Mutating a nanobody against an Archaeoglobus UPF0033 domain-containing protein

Target, the UPF0033 domain-containing protein from Archaeoglobus (possibly a single domain of it): MELKLIERGDFHELDCRNMVCPYPVIITKLAMQKVDRLEVLTNNPPSVRDIEKIAEKEGWRVEKRRDGEVWRIRIWR

Starting nanobody, numbered sequentially along the chain: QVQLVESGGGLVQAGGSLRLSCAASGSTSNTILMGWYRQAPGKQRELVATIFNFGMTDYADSVKGRFTISRDNAKNTVYLQMNSLKPEDTAVYYCRHDIYERGDLDDYWGQGTQVTVSS

Predicted structure:
């Protein structure tokens, strides 16, 4: 079992759907060590807040959008 | 307060092995992720290996197949078995624990242990 990052244009995609706290935010922290442009997918609303907080703490830019029950959170530096 | 203490570093010949250990002191019942990072002189700290409380692992490409991370949840201790060591592995190795409590995820770091691999 390993961290899976998929290149999607300029961003790497990290799929955290069907995960609950704290796994989406901790996996996002790991991915931020490997790439500079990340899009995180989550259908867990508390994880959206957690990811925004850690990105801001680390000085990364944050943009999010919602598509139904799925949030797509783009973070980059 | 949570304190992390690394051990097992030292000087070793290329091709050799070392085993790092890191134990947490204090109450840490919710340690979700444990890991090892390293920093060589003049370089940024980089991820070496991580392990989740349910056993999922992740490794830097440069160490895959040579290093093995493991954890003992009862002792709140993480280990790094380093085999086939190369001079490029020379760095200070830092232990990290991520603890989740009451909606907050906090990371804790050790002071570091020097690993030096001679050719």
């Amino acid at each position: 079992m390993e961290l899976k990052l998929i290149e999607r244009g300029d961003f790497h995609e990290l799929d955290c759907r069907n995960m609950v706290c704290p796994y989406p935010v901790i996996i996002t922290k790991l991915a931020m060590q490997k790439v500079d442009r990340l899009e995180v997918l989550t259908n867990n609303p508390p994880s959206v807040r957690d990811i925004e907080k850690i990105a801001e703490k680390e000085g990364w830019r944050v943009e999010k959008r919602r598509d139904g029950e799925v949030w797509r959170i783009r973070i980059w530096r | 307060q949570v304190q992390l203490v690394e051990s097992g570093g030292g000087l070793v010949q290329a091709g050799g092995s070392l085993r790092l250990s890191c134990a947490a002191s204090g109450s840490t019942s919710n340690t979700i992720l444990m890991g090892w990072y390293r920093q060589a002189p003049g370089k940024q700290r980089e991820l070496v290996a991580t392990i989740f409380n349910f056993g999922m692992t992740d490794y830097a490409d440069s160490v895959k197949g040579r290093f093995t991370i493991s954890r003992d949840n009862a002792k709140n201790t993480v280990y790094l078995q380093m085999n086939s060591l190369k001079p490029e592995d020379t760095a200070v190795y830092y232990c990290r624990h991520d603890i989740y409590e009451r909606g907050d995820l906090d990371d804790y770091w050790g002071q570091g242990t020097q690993v030096t691999v001679s050719s």

All structures and outcomes here were computed rather than measured, with each effect judged at the predicted binding interface.

Round 1 tested M56Y in CDR2, and the variant was predicted to bind about as well as the starting design, which remained the baseline. M56 had rested against the target's N-terminal M1, E2 and L3. The tyrosine instead lay against target L30 and hydrogen-bonded to target K34. Elsewhere, binder D104 gained a salt bridge to target K53, while binder I32 lost target P22 and binder F54 lost target Y23. The gains and losses appeared to cancel.

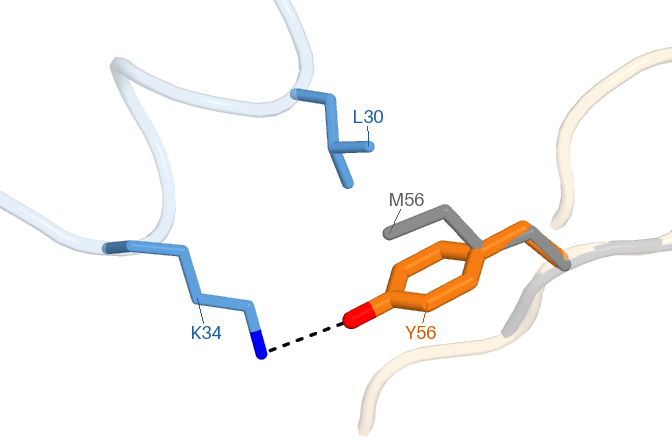
M56Y near target L30 and K34, with the old binder laid onto the new pose, the old side chain in gray, the new one in orange and target residues in blue. These views use one predicted model apiece and draw its polar contacts as dashes; only those that persist from model to model count as bonds in the text.

Round 2 tried F52D in CDR2, and predicted affinity fell relative to the baseline. F52 had covered the target's helical I26, I27 and L30, and with aspartate there the binder could not be placed reliably. A small charged group was probably a poor substitute for an aromatic ring on such a hydrophobic patch.

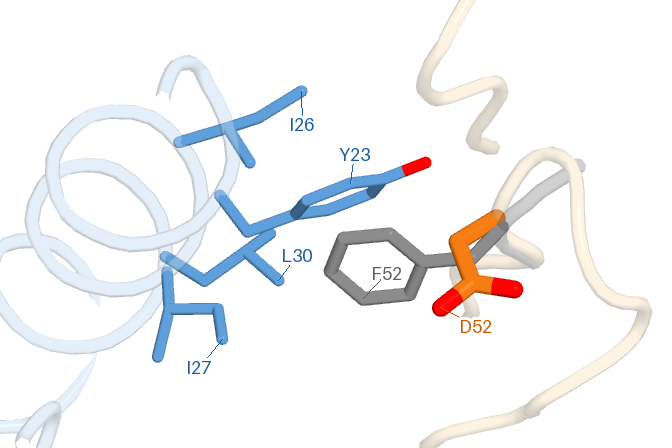
F52D laid onto the earlier design's pose, with target Y23, I26, I27 and L30.

Round 3 made M56I, and computed affinity was essentially unchanged, so the baseline stood. Isoleucine kept the contact with target M1 but gave up E2 and L3, which suggested that methionine's hold on those residues had been worth little.

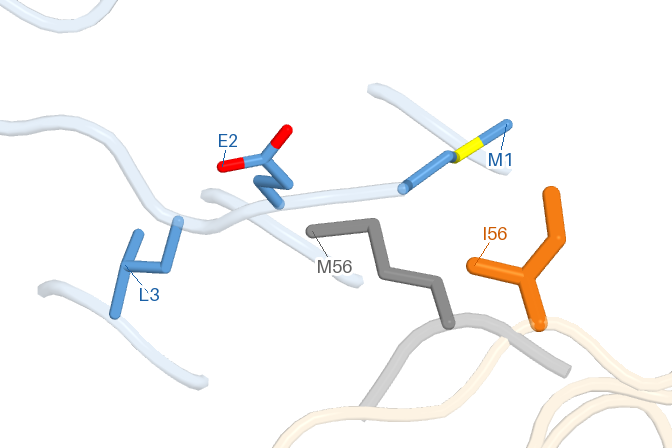
M56I with target M1, E2 and L3.

Round 4 introduced M56K, which was predicted to be a stronger binder than the baseline and replaced it. Like isoleucine, lysine touched only target M1. The gains came in CDR3, where Y100 and L105 settled against target V25 and D104 formed a salt bridge with target K53, while binder D58 lost its salt bridge to target K34. The D104 bridge had also appeared with M56Y, to no net benefit, so the packing on V25 may have mattered more. The lysine's own contacts did not explain the improvement.

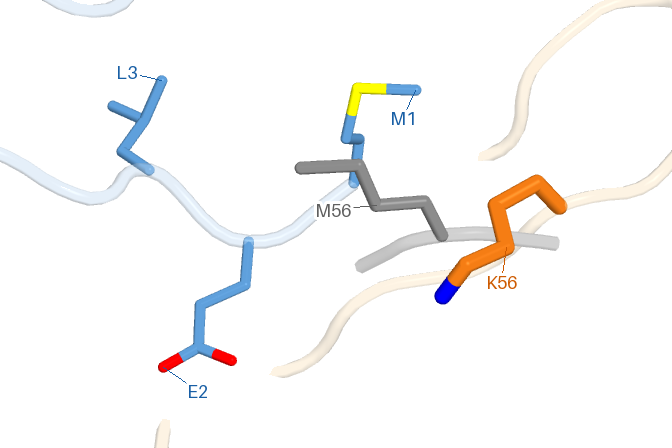
M56K with target M1, E2 and L3.

Round 5 applied M34T in CDR1, and binding was expected to strengthen, so the baseline became M34T/M56K. Neither methionine nor threonine at this binder position touched the target consistently. Binder L105 gained a backbone hydrogen bond to target K57, and binder F52 lost contact with target I26. The effect was presumably indirect, perhaps a change in how the binding loops were supported.

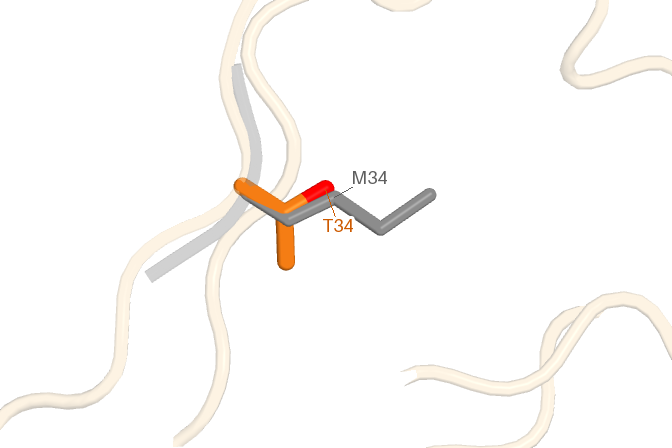
M34T, with no target residue near enough to be drawn.

Round 6 tested D107E in CDR3, and the variant was predicted to bind far less avidly than the baseline. D107 had both packed against and formed a salt bridge with target K29, close to the like-charged target E58. Glutamate kept the bridge and the unfavorable neighbor but lost the packing. Its extra methylene may have spoiled a close fit, although the contacts changed little for so large a drop.

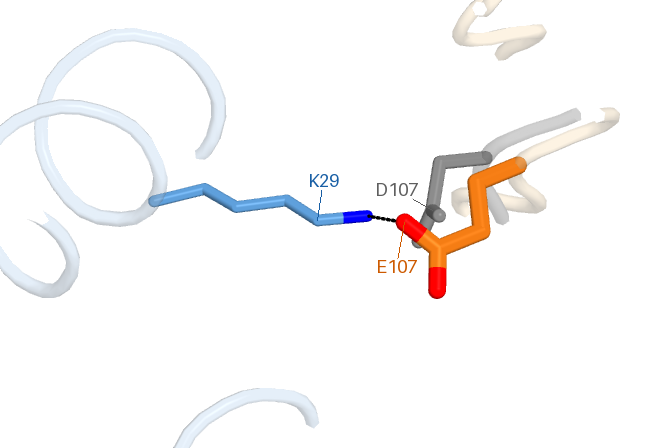
D107E with target K29.

Round 7 tried G103W in CDR3, and modelled affinity dropped sharply. The glycine backbone had hydrogen-bonded to target K53. Tryptophan instead leaned on target C21, its backbone bonded to target R49, and the whole pose shifted. Binder L33 moved from target I26 and L30 to K29, binder I32 lost target Y23, and binder L47 and T50 picked up target Q33. The bulky ring probably could not fit where glycine had been, and the new contacts did not seem to repay the lost hydrophobic ones.

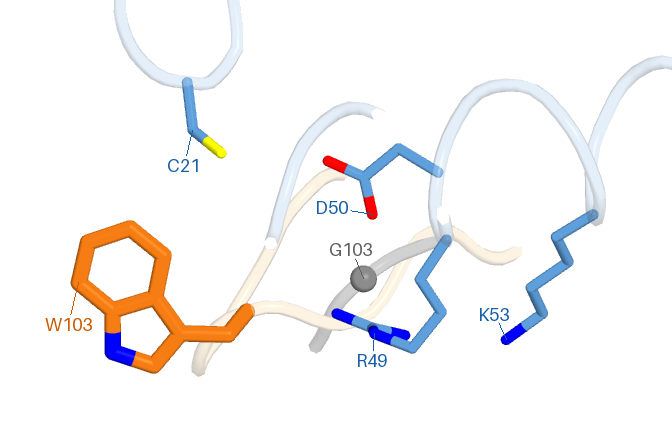
G103W with target C21, R49, D50 and K53.

Round 8 made F54K in CDR2, and predicted affinity was greatly reduced. F54 had packed against target Y23, which the lysine only grazed, and binder I32 lost its contact with Y23 as well. A flexible, charged side chain was probably unable to cover the tyrosine ring as phenylalanine had.

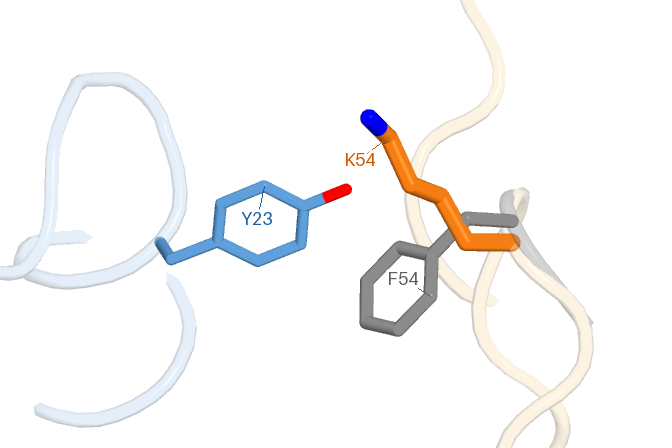
F54K with target Y23.

Round 9 introduced N53G in CDR2, which was predicted to be a much weaker binder than the baseline. Binder N53 had hydrogen-bonded to target Y23, and without its side chain no dependable binding mode emerged. The loss of that bond was a plausible cause, though glycine might also have loosened the loop.

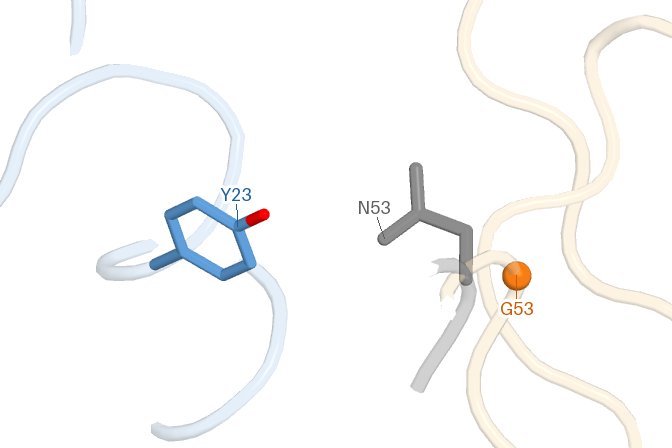
N53G with target Y23.

Round 10 applied L33F in CDR1, and binding was expected to weaken. Phenylalanine touched target I26 and L30, just as leucine had, and binder F52 regained I26. However, binder I32 lost target Y23, D98 lost target I26 and Y100 lost target V25. The larger ring seemed to disturb the fit of its neighbors without reaching anything new.

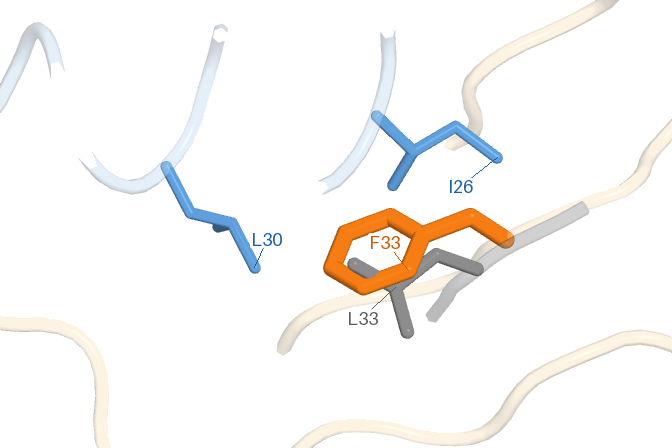
L33F with target I26 and L30.

Round 11 tested N53S, and the variant was predicted to bind far less avidly than the baseline. As with glycine, the complex could not be modelled with confidence. Serine can form hydrogen bonds, but it may have been too short to reproduce asparagine's bond to target Y23.

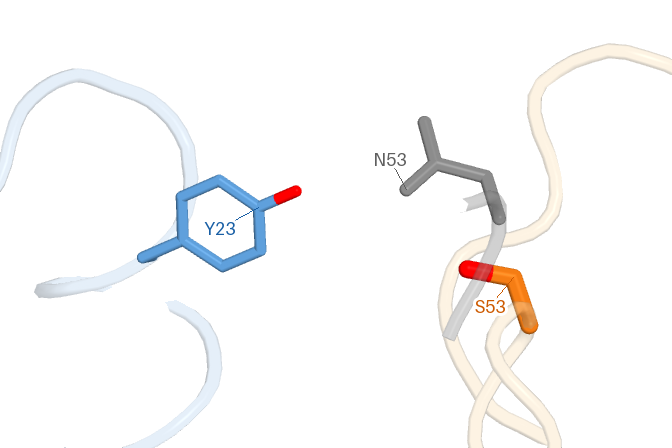
N53S with target Y23.

Round 12 tried L105A in CDR3, and computed affinity rose substantially, making M34T/M56K/L105A the baseline. L105 had contacted target V25, I26 and K29, with a backbone hydrogen bond to K57, whereas alanine kept only V25. Around it, binder Y100 reached target C21, D106 gained a backbone hydrogen bond to target K29, and D58 bonded to the backbone of target E2. Binder D107 lost its packing on K29, so that loss alone was unlikely to explain round 6. The leucine had perhaps been crowding the interface, and trimming it may have let the surrounding residues seat better.

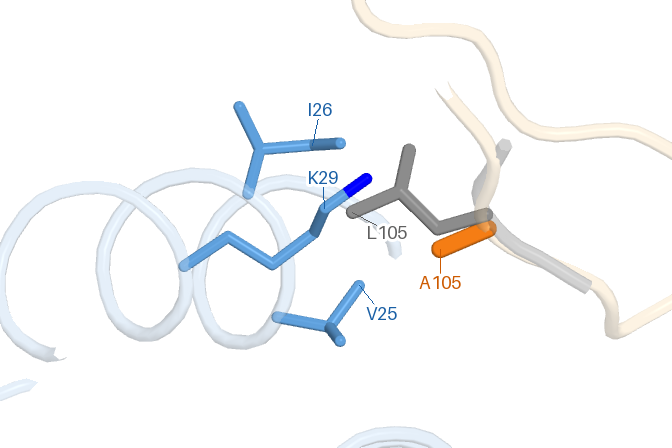
L105A with target V25, I26 and K29.

Round 13 made D58N in CDR2, and predicted affinity was about the same, leaving the baseline in place. Binder D58 had packed against target M1 and hydrogen-bonded to the backbone of E2. Asparagine kept the packing and bonded to the backbone of M1 instead. A neutral amide can pair with backbone too, so the charge appeared dispensable.

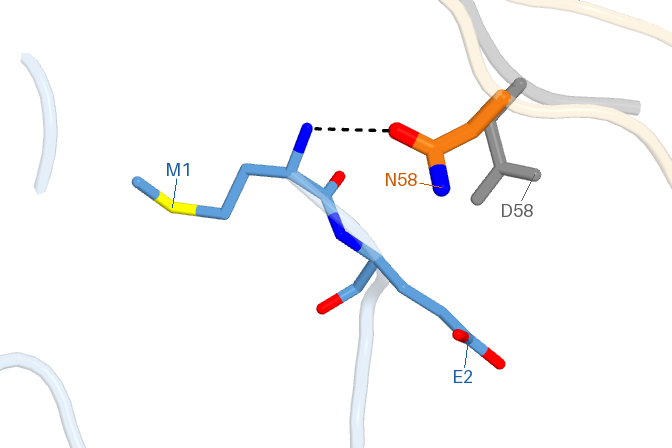
D58N with target M1 and E2.

Round 14 introduced N53D, which was predicted to be an equally good binder and was not carried forward. Aspartate preserved the hydrogen bond to target Y23 and also packed against it. Set beside glycine and serine, this suggested that the position needed asparagine's reach and a hydrogen-bonding oxygen, with or without a charge.

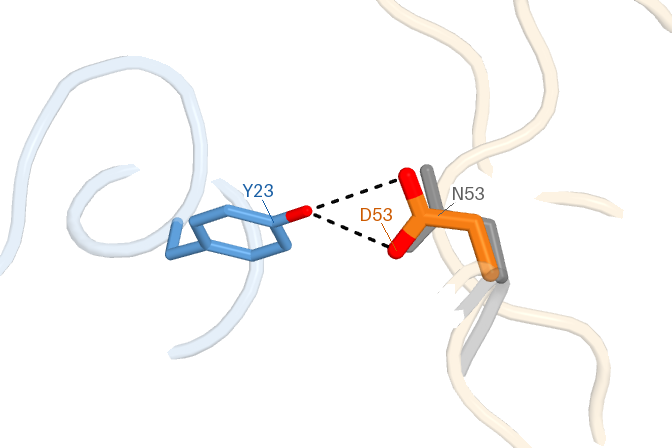
N53D with target Y23.

Round 15 applied G103I, and binding was expected to weaken severely. Where glycine had offered its backbone to target K53, isoleucine left the binder without a trustworthy pose. Together with the tryptophan result, this pointed to a lack of room, or to a CDR3 backbone shape that favored glycine.

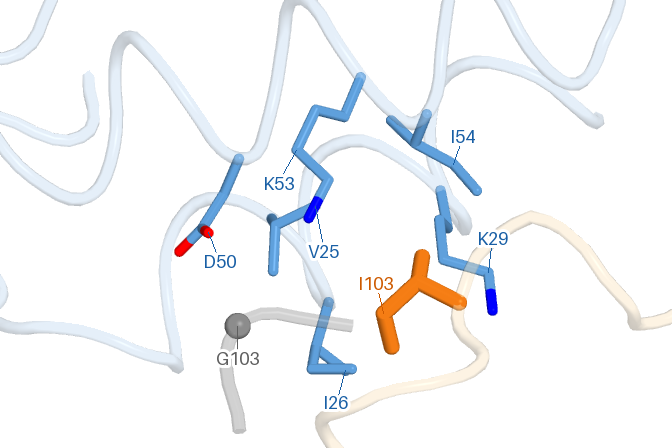
G103I laid onto the earlier design's pose, with target V25, I26, K29, D50, K53 and I54.

Round 16 tested D106M in CDR3, and the variant was predicted to bind about as well as the baseline, which was retained. D106 had made a backbone hydrogen bond to target K29 and a salt bridge with target K57, while methionine merely brushed both. The contacts did not show why this cost so little, though solvent-exposed salt bridges often contribute only modestly.

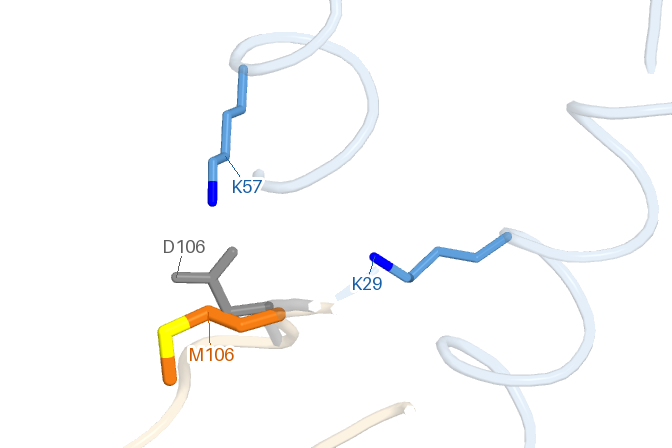
D106M with target K29 and K57.

The best design overall was M34T/M56K/L105A, which had a confidently modelled interface and was predicted to bind far better than the starting nanobody: QVQLVESGGGLVQAGGSLRLSCAASGSTSNTILTGWYRQAPGKQRELVATIFNFGKTDYADSVKGRFTISRDNAKNTVYLQMNSLKPEDTAVYYCRHDIYERGDADDYWGQGTQVTVSS

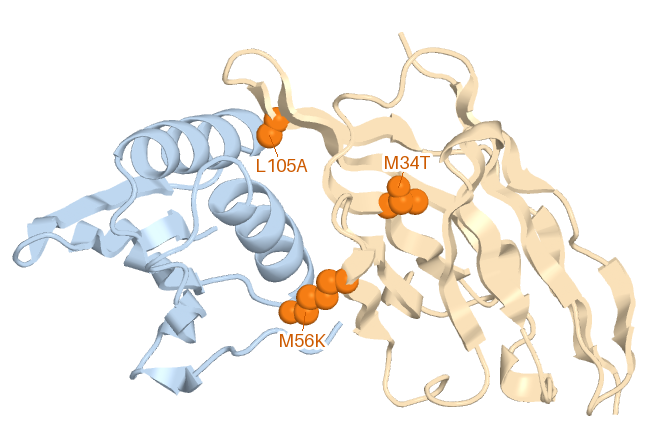
The final complex, with the target in pale blue, the binder in pale orange and the side chains that differ from the start as orange spheres.

The predictions favored a binder that covered the target's helical Y23, V25, I26, I27 and L30 with well-fitted hydrophobic side chains. In the final model, binder I32, L33, F52 and F54 supplied most of that cover, and Y100 lay over target C21, P22 and V25 while hydrogen-bonding to target D50. Among the residues tried, phenylalanine was preferred at binder positions 52 and 54, leucine at 33, and asparagine or aspartate at 53 for the bond to target Y23.

In CDR3, the predictions favored small residues, G103 and A105, alongside acidic ones facing the target's lysines: D98 and D107 against K29, and D104 against K53. Of these acids only D107 was varied, and aspartate was much preferred to glutamate. Binder T34 and K56 helped, apparently indirectly, while positions 58 and 106 tolerated the loss of their charge. The changes to avoid were charged replacements for F52 or F54, a shorter side chain at 53, a longer acid at 107, and extra bulk at 33, 103 or 105.